The target is bacterial thioredoxin, a small protein that carries out thiol-disulfide exchange. The binding site is a patch of loops and neighbouring helices, where a tryptophan, prolines and isoleucines lie among charged side chains.

Target sequence: MDHPLHLRCPHCEAMNRLPAARLGEAPNCGRCGQPLLDGRPVELGDADFDAAVGAHPLPVLVDFWAPWCGPCRAMAPAFEQAGRALAGRALLVKVNSDDNPQLAARFGIRSIPTLVRLERGEETDRHSGAIPAQSIQQFARAAG

Starting minibinder, 81 residues: RDDLYDVEIRFRFGRKFPDGEKVVRFRRFPARPRGIFRRLRREILRILRREYERRGLPFDPDDPDFFDENSFEVSFDPVRR

Predicted starting complex, target first:
């Protein structure tokens, strides 16, 4: 009955397909052998976002950013740190708004950085502005 | 097919912000909804070039650290025609 999930490897960017039941087994990438759910943020875009997030059983935290945005770049280490703390409990995603205008428009992004929390593909909360890693962790864990 | 936006860009300029903060606002800034970020990037670079030239600094946005030396925030809201 499990629909397969599509997980982008945060190390080699290969797309992996696995049953949702296997998320608790610390799955490794079929291409590079590295862990798929070690909390490292993955980049997604207009073409692969829905496949990766639409039915994902864990909370998904999306960082909408752009390379020319100083506060976005300053928050990147905090987002990575939060990801390590959330390993296996949330999927952290980065979306470059310059390169992915369809997602930026679809989510109505009005400022950057903006964090969006998704549950099974549906937005449950958002936050505008850069925040430290502890606040990112709290944002990811808020009740759905 | 452009929409119109009220835009605010808040800048802290060069060498870890010695000159403090500047705010630039555009009213009714035209952009396609899927083009707003690229249009904002263009305007940001135009403003930064002018400020670098005023200070006699080399303007090199292709330098990987260029956007680390400047801090700016951008927000925009759609407005009716």
């Amino acid at each position: 009955m499990d629909h397969p999930l599509h997980l982008r490897c945060p190390h080699c960017e290969a797309m992996n397909r696995l049953p949702a039941a296997r998320l608790g087994e610390a799955p490794n990438c079929g291409r590079c052998g590295q862990p798929l759910l070690d909390g490292r943020p993955v980049e997604l875009g207009d073409a692969d976002f829905d496949a990766a997030v639409g039915a994902h059983p864990l909370p998904v935290l999306v960082d909408f950013w752009a390379p020319w945005c100083g506060p976005c770049r300053a928050m990147a280490p905090a987002f990575e740190q939060a990801g390590r703390a959330l390993a296996g409990r949330a999927l952290l995603v980065k979306v470059n708004s310059d390169d992915n205008p369809q997602l930026a428009a679809r989510f109505g992004i009005r400022s950057i950085p903006t964090l969006v929390r998704l549950e099974r593909g549906e937005e449950t909360d958002r936050h505008s502005g850069a925040i430290p890693a502890q606040s990112i962790q709290q944002f990811a864990r808020a009740a759905g | 097919r452009d929409d119109l936006y009220d835009v605010e860009i808040r800048f802290r300029f060069g060498r870890k912000f010695p000159d403090g903060e500047k705010v630039v606002r555009f009213r009714r800034f035209p952009a396609r909804p899927r083009g707003i970020f690229r249009r904002l990037r263009r305007e940001i670079l135009r403003i930064l070039r002018r400020e670098y030239e005023r200070r006699g600094l080399p303007f090199d946005p292709d330098d990987p650290d260029f956007f680390d030396e400047n801090s700016f925030e951008v927000s925009f809201d759609p407005v009716r025609r």

On the target, the site takes in P67 to P71 with R73, S97 to D99, the helical residues P101, Q102, A104 and A105, and the loop from I109 to I112. All structures and outcomes here are computed, and none has been checked by experiment. Each round mutates the binder and compares the variant with the best design so far.

## Round 1: R41L

Is R41L expected to increase the binder's affinity for the target?

Prediction: No; a large decrease is expected. R41, in the binder's first helix, lies against target W68. With leucine there, the binder cannot be placed reliably on the target. Arginine's length and positive charge suit an aromatic ring, and leucine probably cannot stand in for them. The starting design stays.

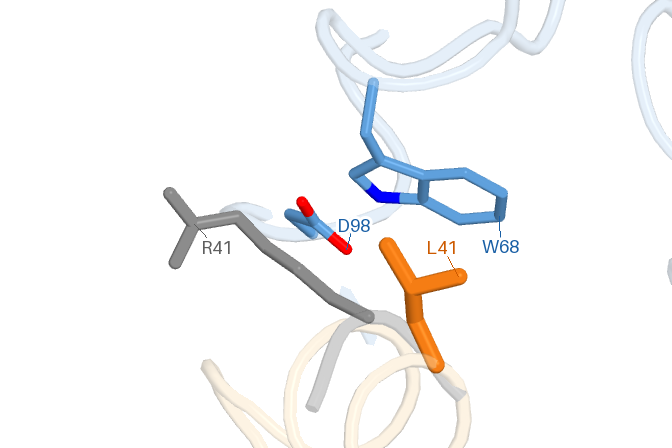
R41L beside target W68 and D98, with the old side chain gray, the new one orange and target residues blue. Only one of the repeated predictions is pictured each time, with dashes for its possible hydrogen bonds; the description keeps to bonds found in a majority of the models.

## Round 2: F76R

What is the predicted binding consequence of F76R?

Prediction: Decline, and a large one. F76, on the binder's third strand, rests against target I109 and R110 and forms a backbone hydrogen bond with R110. The variant yields no dependable complex. Losing the ring and putting a positive charge beside a target arginine may both contribute. F76 is kept.

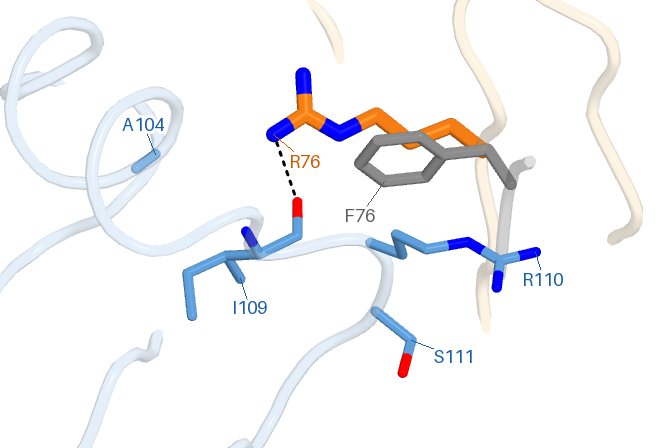
F76R with target A104, I109, R110 and S111.

## Round 3: V74F

Is the binder predicted to bind worse after V74F than the best design so far?

Prediction: No, it binds about the same. On the third strand, binder V74 touches target W68. Phenylalanine also reaches target I112, but binder F67 loses contact with target P67. The gain and loss may cancel, and the mutation is not carried forward.

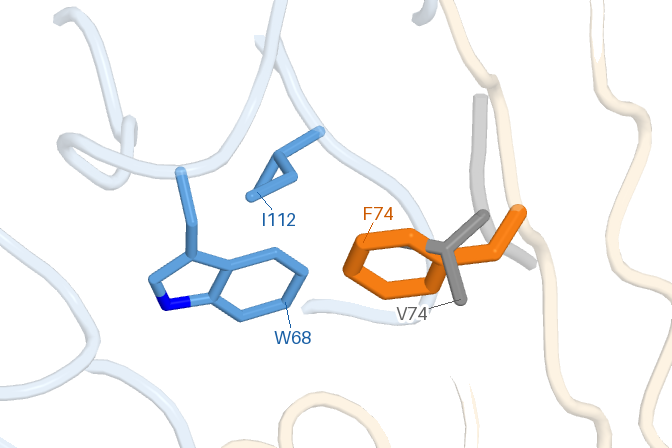
V74F with target W68 and I112.

## Round 4: F67Y/F76L

How would you describe the predicted impact of F67Y/F76L on binding?

Prediction: Strongly negative, most likely. Binder F67 reaches from a loop to target P67 and W68, while binder F76 meets target I109 and R110. Adding a hydroxyl to the first ring and removing the second leaves no convincing bound arrangement. Neither mutation can be blamed individually, and both are dropped.

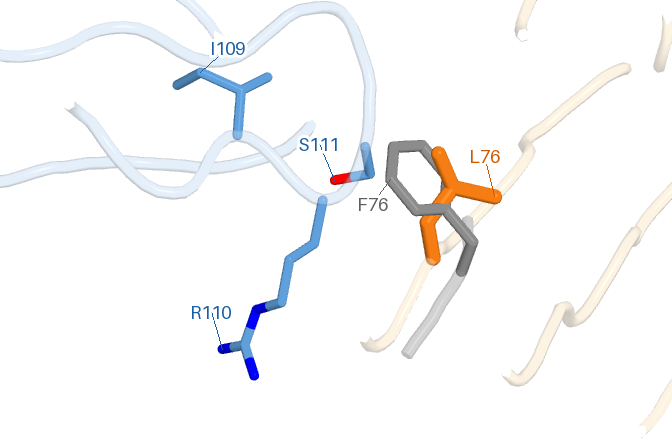
F76L with target I109, R110 and S111.

## Round 5: R34V

Could R34V give the binder a tighter modelled hold on the target?

Prediction: Yes, a tighter hold. R34, in a binder loop, lies against target P101 and Q102, and valine keeps only the Q102 contact. The contacts do not explain the gain, though a compact, nonpolar side chain may suit this helix surface better than a long, charged one. R34V is carried forward.

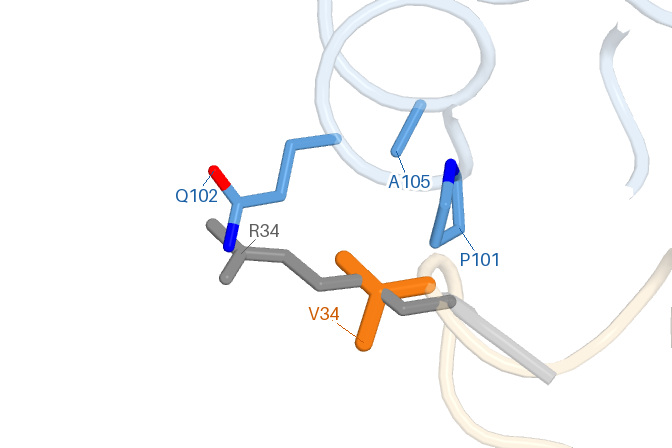
R34V with target P101, Q102 and A105.

## Round 6: F72D/F76P

Is the target expected to be bound less tightly after F72D/F76P?

Prediction: Yes, far less tightly. Both positions lie on the binder's third strand and make backbone hydrogen bonds, F72 with target G70 and F76 with target R110. The variant has no reliable placement. Proline lacks an amide hydrogen and fits strands poorly, and aspartate also disfavors them, so either could be responsible. Neither is kept.

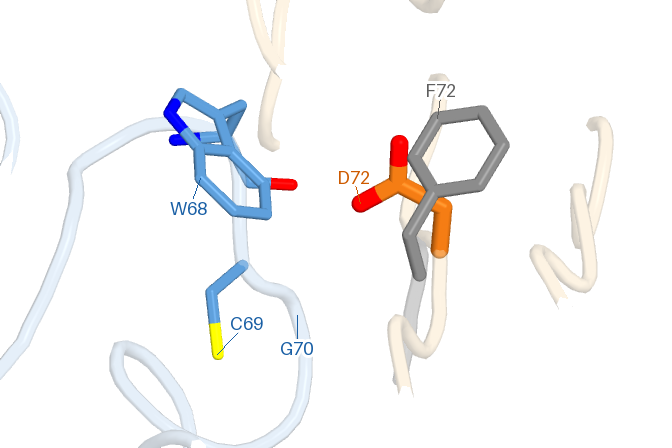
F72D with target W68, C69 and G70.

## Round 7: S71Y/F72A

Is S71Y/F72A expected to increase affinity for the target?

Prediction: Yes, an increase is expected. On the third strand, binder S71 only grazes target G70 and P71, whereas tyrosine settles against both. The backbone hydrogen bond at binder position 72 moves from target G70 to W68. Added packing, a better-seated strand or both could account for the gain. The pair is carried forward with R34V.

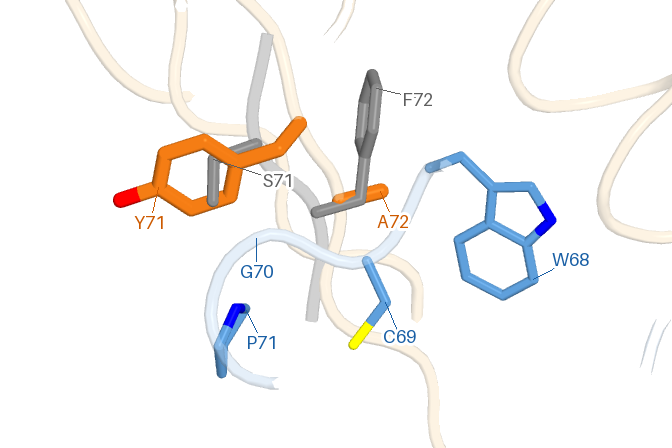
S71Y/F72A with target W68, C69, G70 and P71.

## Round 8: F67M

What verdict describes the predicted binding consequence of F67M?

Prediction: Decline. In the best design so far, binder loop residue F67 contacts target W68 and R73. Methionine retains only W68. Although it is hydrophobic, its flexible chain probably fits these neighbours less well than a flat ring does. F67 stays.

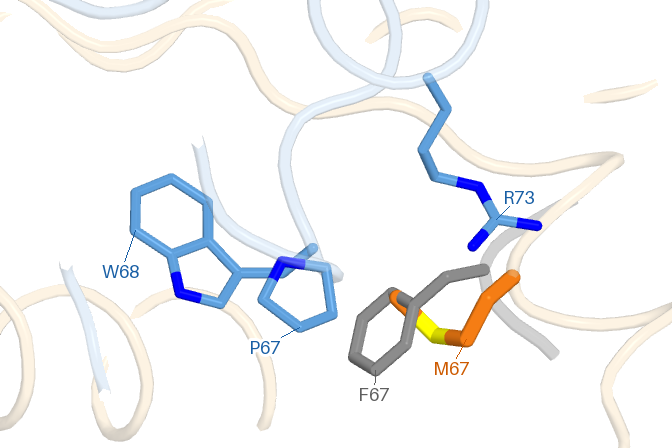
F67M with target P67, W68 and R73.

## Round 9: E73R

Is the binder predicted to bind worse after E73R?

Prediction: Yes, it binds worse. Glutamate and arginine at this third-strand position both lie against target P71, so the contacts leave the decline unexplained. One possibility is that the charge reversal is unfavorable at a site that includes the target's own R73 and R110. Binder E73 is retained.

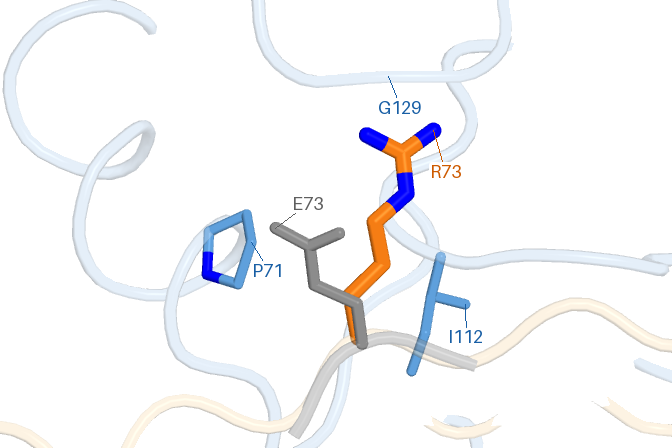
E73R with target P71, I112 and G129.

## Round 10: F37L/R38Q

What impact is F37L/R38Q expected to have on binding?

Prediction: Negligible, most likely. In the first helix, binder F37 touches target W68, S97, A104, I109 and I112, while leucine reaches only W68. Binder Q38 preserves R38's hydrogen bond to the backbone of target D98 and also packs against that residue, and binder V34 gains target A105. These additions may offset the missing ring. The pair is not adopted.

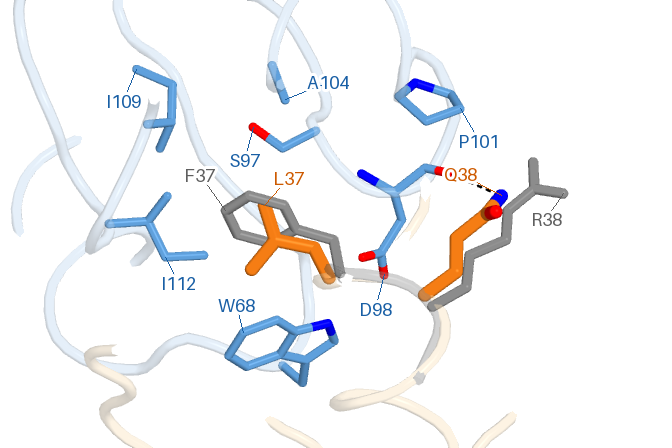
F37L/R38Q with target W68, S97, D98, P101, A104, I109 and I112.

## Round 11: F67D

Could F67D tighten the binder's predicted hold on the target?

Prediction: No, a looser hold. Binder F67 lies against target W68 and R73, but aspartate makes no lasting contact, despite a charge that could pair with the arginine. Together with F67M, this suggests that the loop position benefits from a broad aromatic surface. F67 stays again.

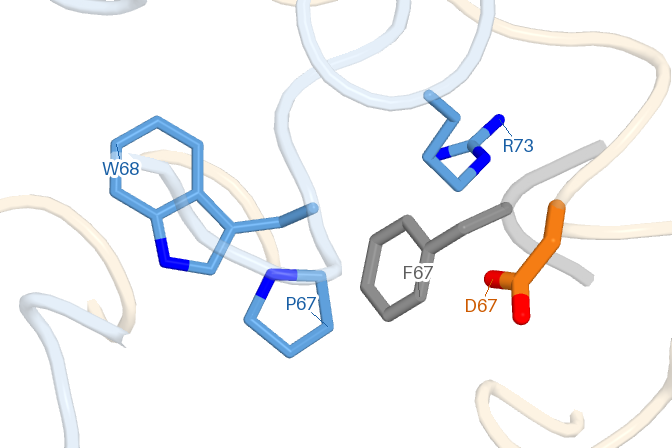
F67D with target P67, W68 and R73.

## Round 12: Y71H

Will the target be bound less tightly in the model after Y71H?

Prediction: No, more tightly. Binder Y71, on the third strand, covers target G70 and P71, while histidine touches only G70. Elsewhere, binder V34 gains target A105 and binder F76 loses target I109. The smaller ring may let the binder settle differently, though the contacts give no clear reason for the gain. Y71H is carried forward.

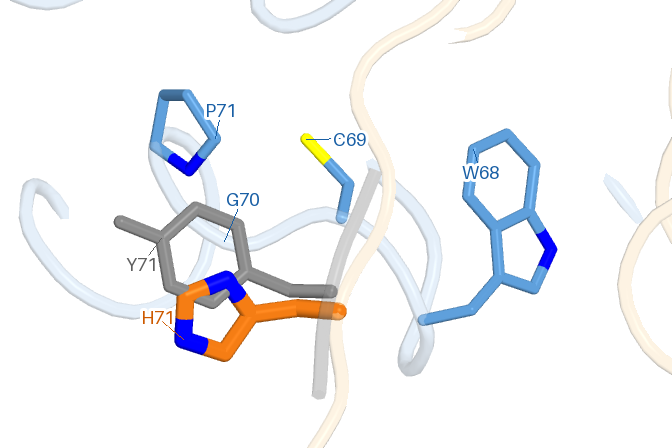
Y71H with target W68, C69, G70 and P71.

## Round 13: S75T

Is S75T expected to increase the binder's affinity?

Prediction: No; a large decrease is expected. Serine and threonine at this third-strand position both just brush target R110 and S111, and binder F76 regains target I109. These contacts do not account for so large a loss. The extra methyl group might disturb how the strand lies against the target loop. S75 is kept.

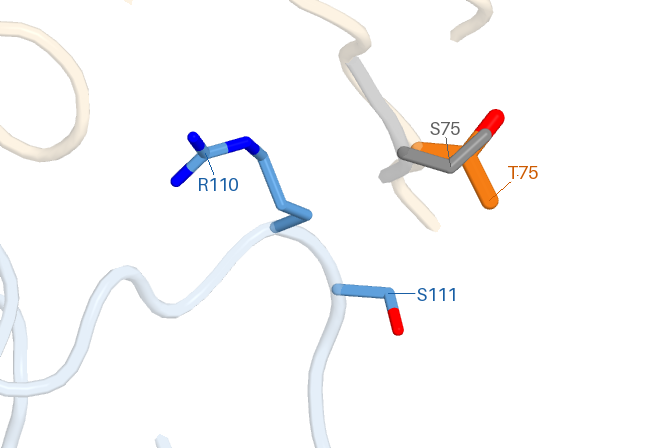
S75T with target R110 and S111.

## Round 14: R38Y

What does R38Y do to predicted binding?

Prediction: Decline, by a wide margin. From the first helix, binder R38 donates a hydrogen bond to the backbone of target D98. Tyrosine finds no stable contact, although binder F76 regains target I109. A rigid ring probably cannot position a donor as flexible arginine or glutamine can. R38 remains.

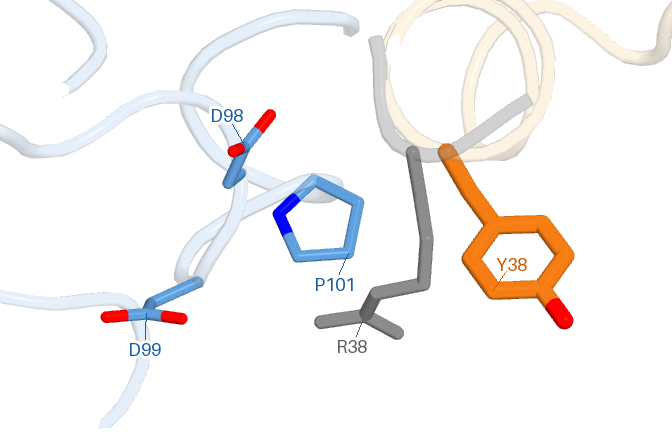
R38Y with target D98, D99 and P101.

## Round 15: R38H/A72H

Is the R38H/A72H variant predicted to bind worse than the best design so far?

Prediction: Yes, it binds far worse. In the binder's helix, H38 only skims target D98 and loses the hydrogen bond. On its strand, H72 packs against target W68 and bonds to that residue's backbone, replacing A72's backbone-to-backbone link. Binder P64 gains a backbone hydrogen bond to target R73, while binder V34 loses target A105 and binder E73 loses target P71. The lost D98 bond echoes R38Y, but the effects of the two mutations cannot be separated. Both are dropped.

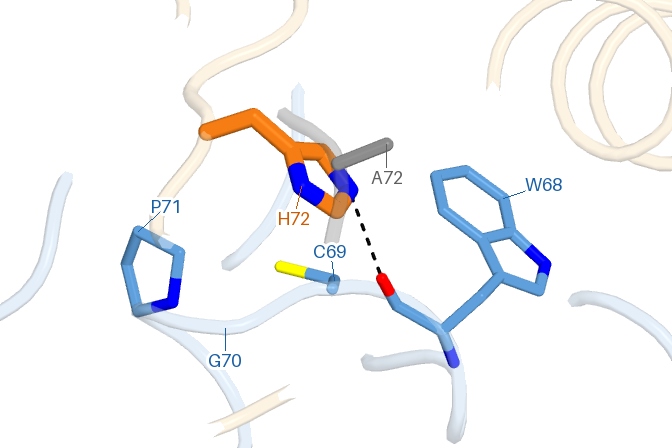
A72H with target W68, C69, G70 and P71.

## Round 16: V34A/P64D

How would you describe the expected impact of V34A/P64D on binding?

Prediction: Strongly negative, most likely. Both positions lie in binder loops. V34 now touches target P101 and A105, and alanine reaches only P101. Binder P64 has no persistent contact, aspartate there merely grazes target R73, and binder F76 regains target I109. Reduced packing or the loss of proline's stiffness could explain the decline. Neither mutation is kept.

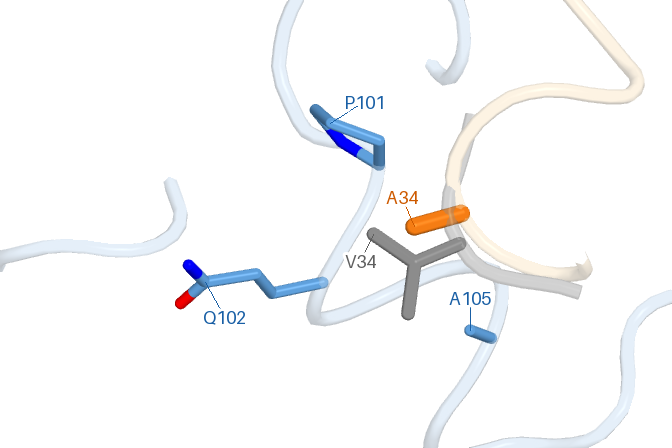
V34A with target P101, Q102 and A105.

## Round 17: G35A

Could G35A give the binder a tighter computed hold?

Prediction: No, a looser hold. Binder loop residue G35 lightly touches target P101, and alanine makes no consistent contact. Neighbouring V34 loses target P101 and A105, even as binder F67 gains target R73 and binder F76 gains target I109. Glycine may permit a backbone shape that holds V34 against the target helix. G35 stays.

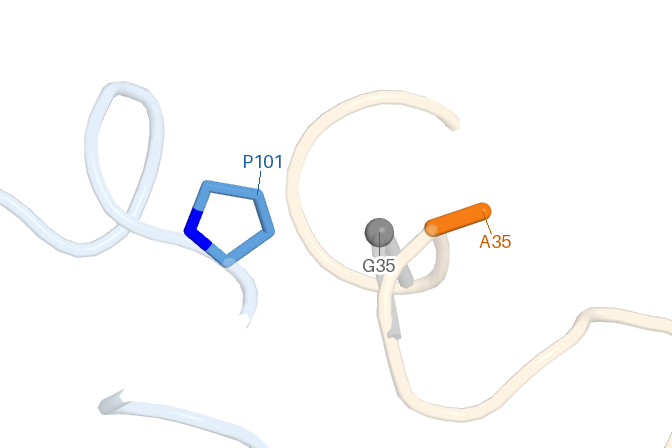
G35A with target P101.

## The resulting design

The best design overall comes from round 12. It differs from the start by R34V/S71H/F72A, is predicted to bind far better, and has a confidently modelled interface.

Final sequence: RDDLYDVEIRFRFGRKFPDGEKVVRFRRFPARPVGIFRRLRREILRILRREYERRGLPFDPDDPDFFDENHAEVSFDPVRR

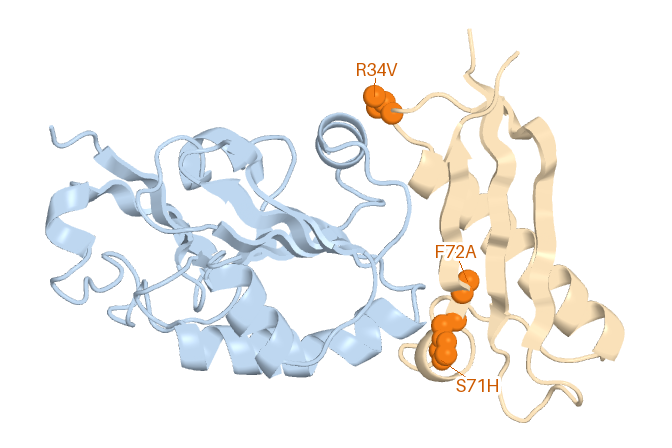
The whole final complex, with the target pale blue, the binder pale orange and the side chains that differ from the start as orange spheres.

## What this target wants

The predictions favor a binder that surrounds target W68, here with F37, R41, I44, F67 and V74. Arginine is preferred to leucine at binder position 41, where it also forms a salt bridge with target D98, and phenylalanine is preferred to methionine or aspartate at 67. Position 74 accepts valine or phenylalanine, and 37 tolerates leucine, at least alongside R38Q. Binder D68 adds a salt bridge with target R73, though its contribution is untested.

The binder's third strand attaches through backbone hydrogen bonds, from A72 to target W68 and from F76 to target R110. Along it, the predictions favor histidine at 71 together with alanine at 72, glutamate at 73, serine at 75 and phenylalanine at 76. Near target P101, they favor a compact valine at binder position 34, glycine at 35, and a flexible hydrogen-bond donor at 38 that reaches the backbone of target D98.

They argue against a ring at binder position 38, a charge reversal at 73, the loss of the ring at 76, and even one added methyl group at 35 or 75. Positions that hardly touch the target can still matter, and extra contacts alone do not ensure better predicted binding.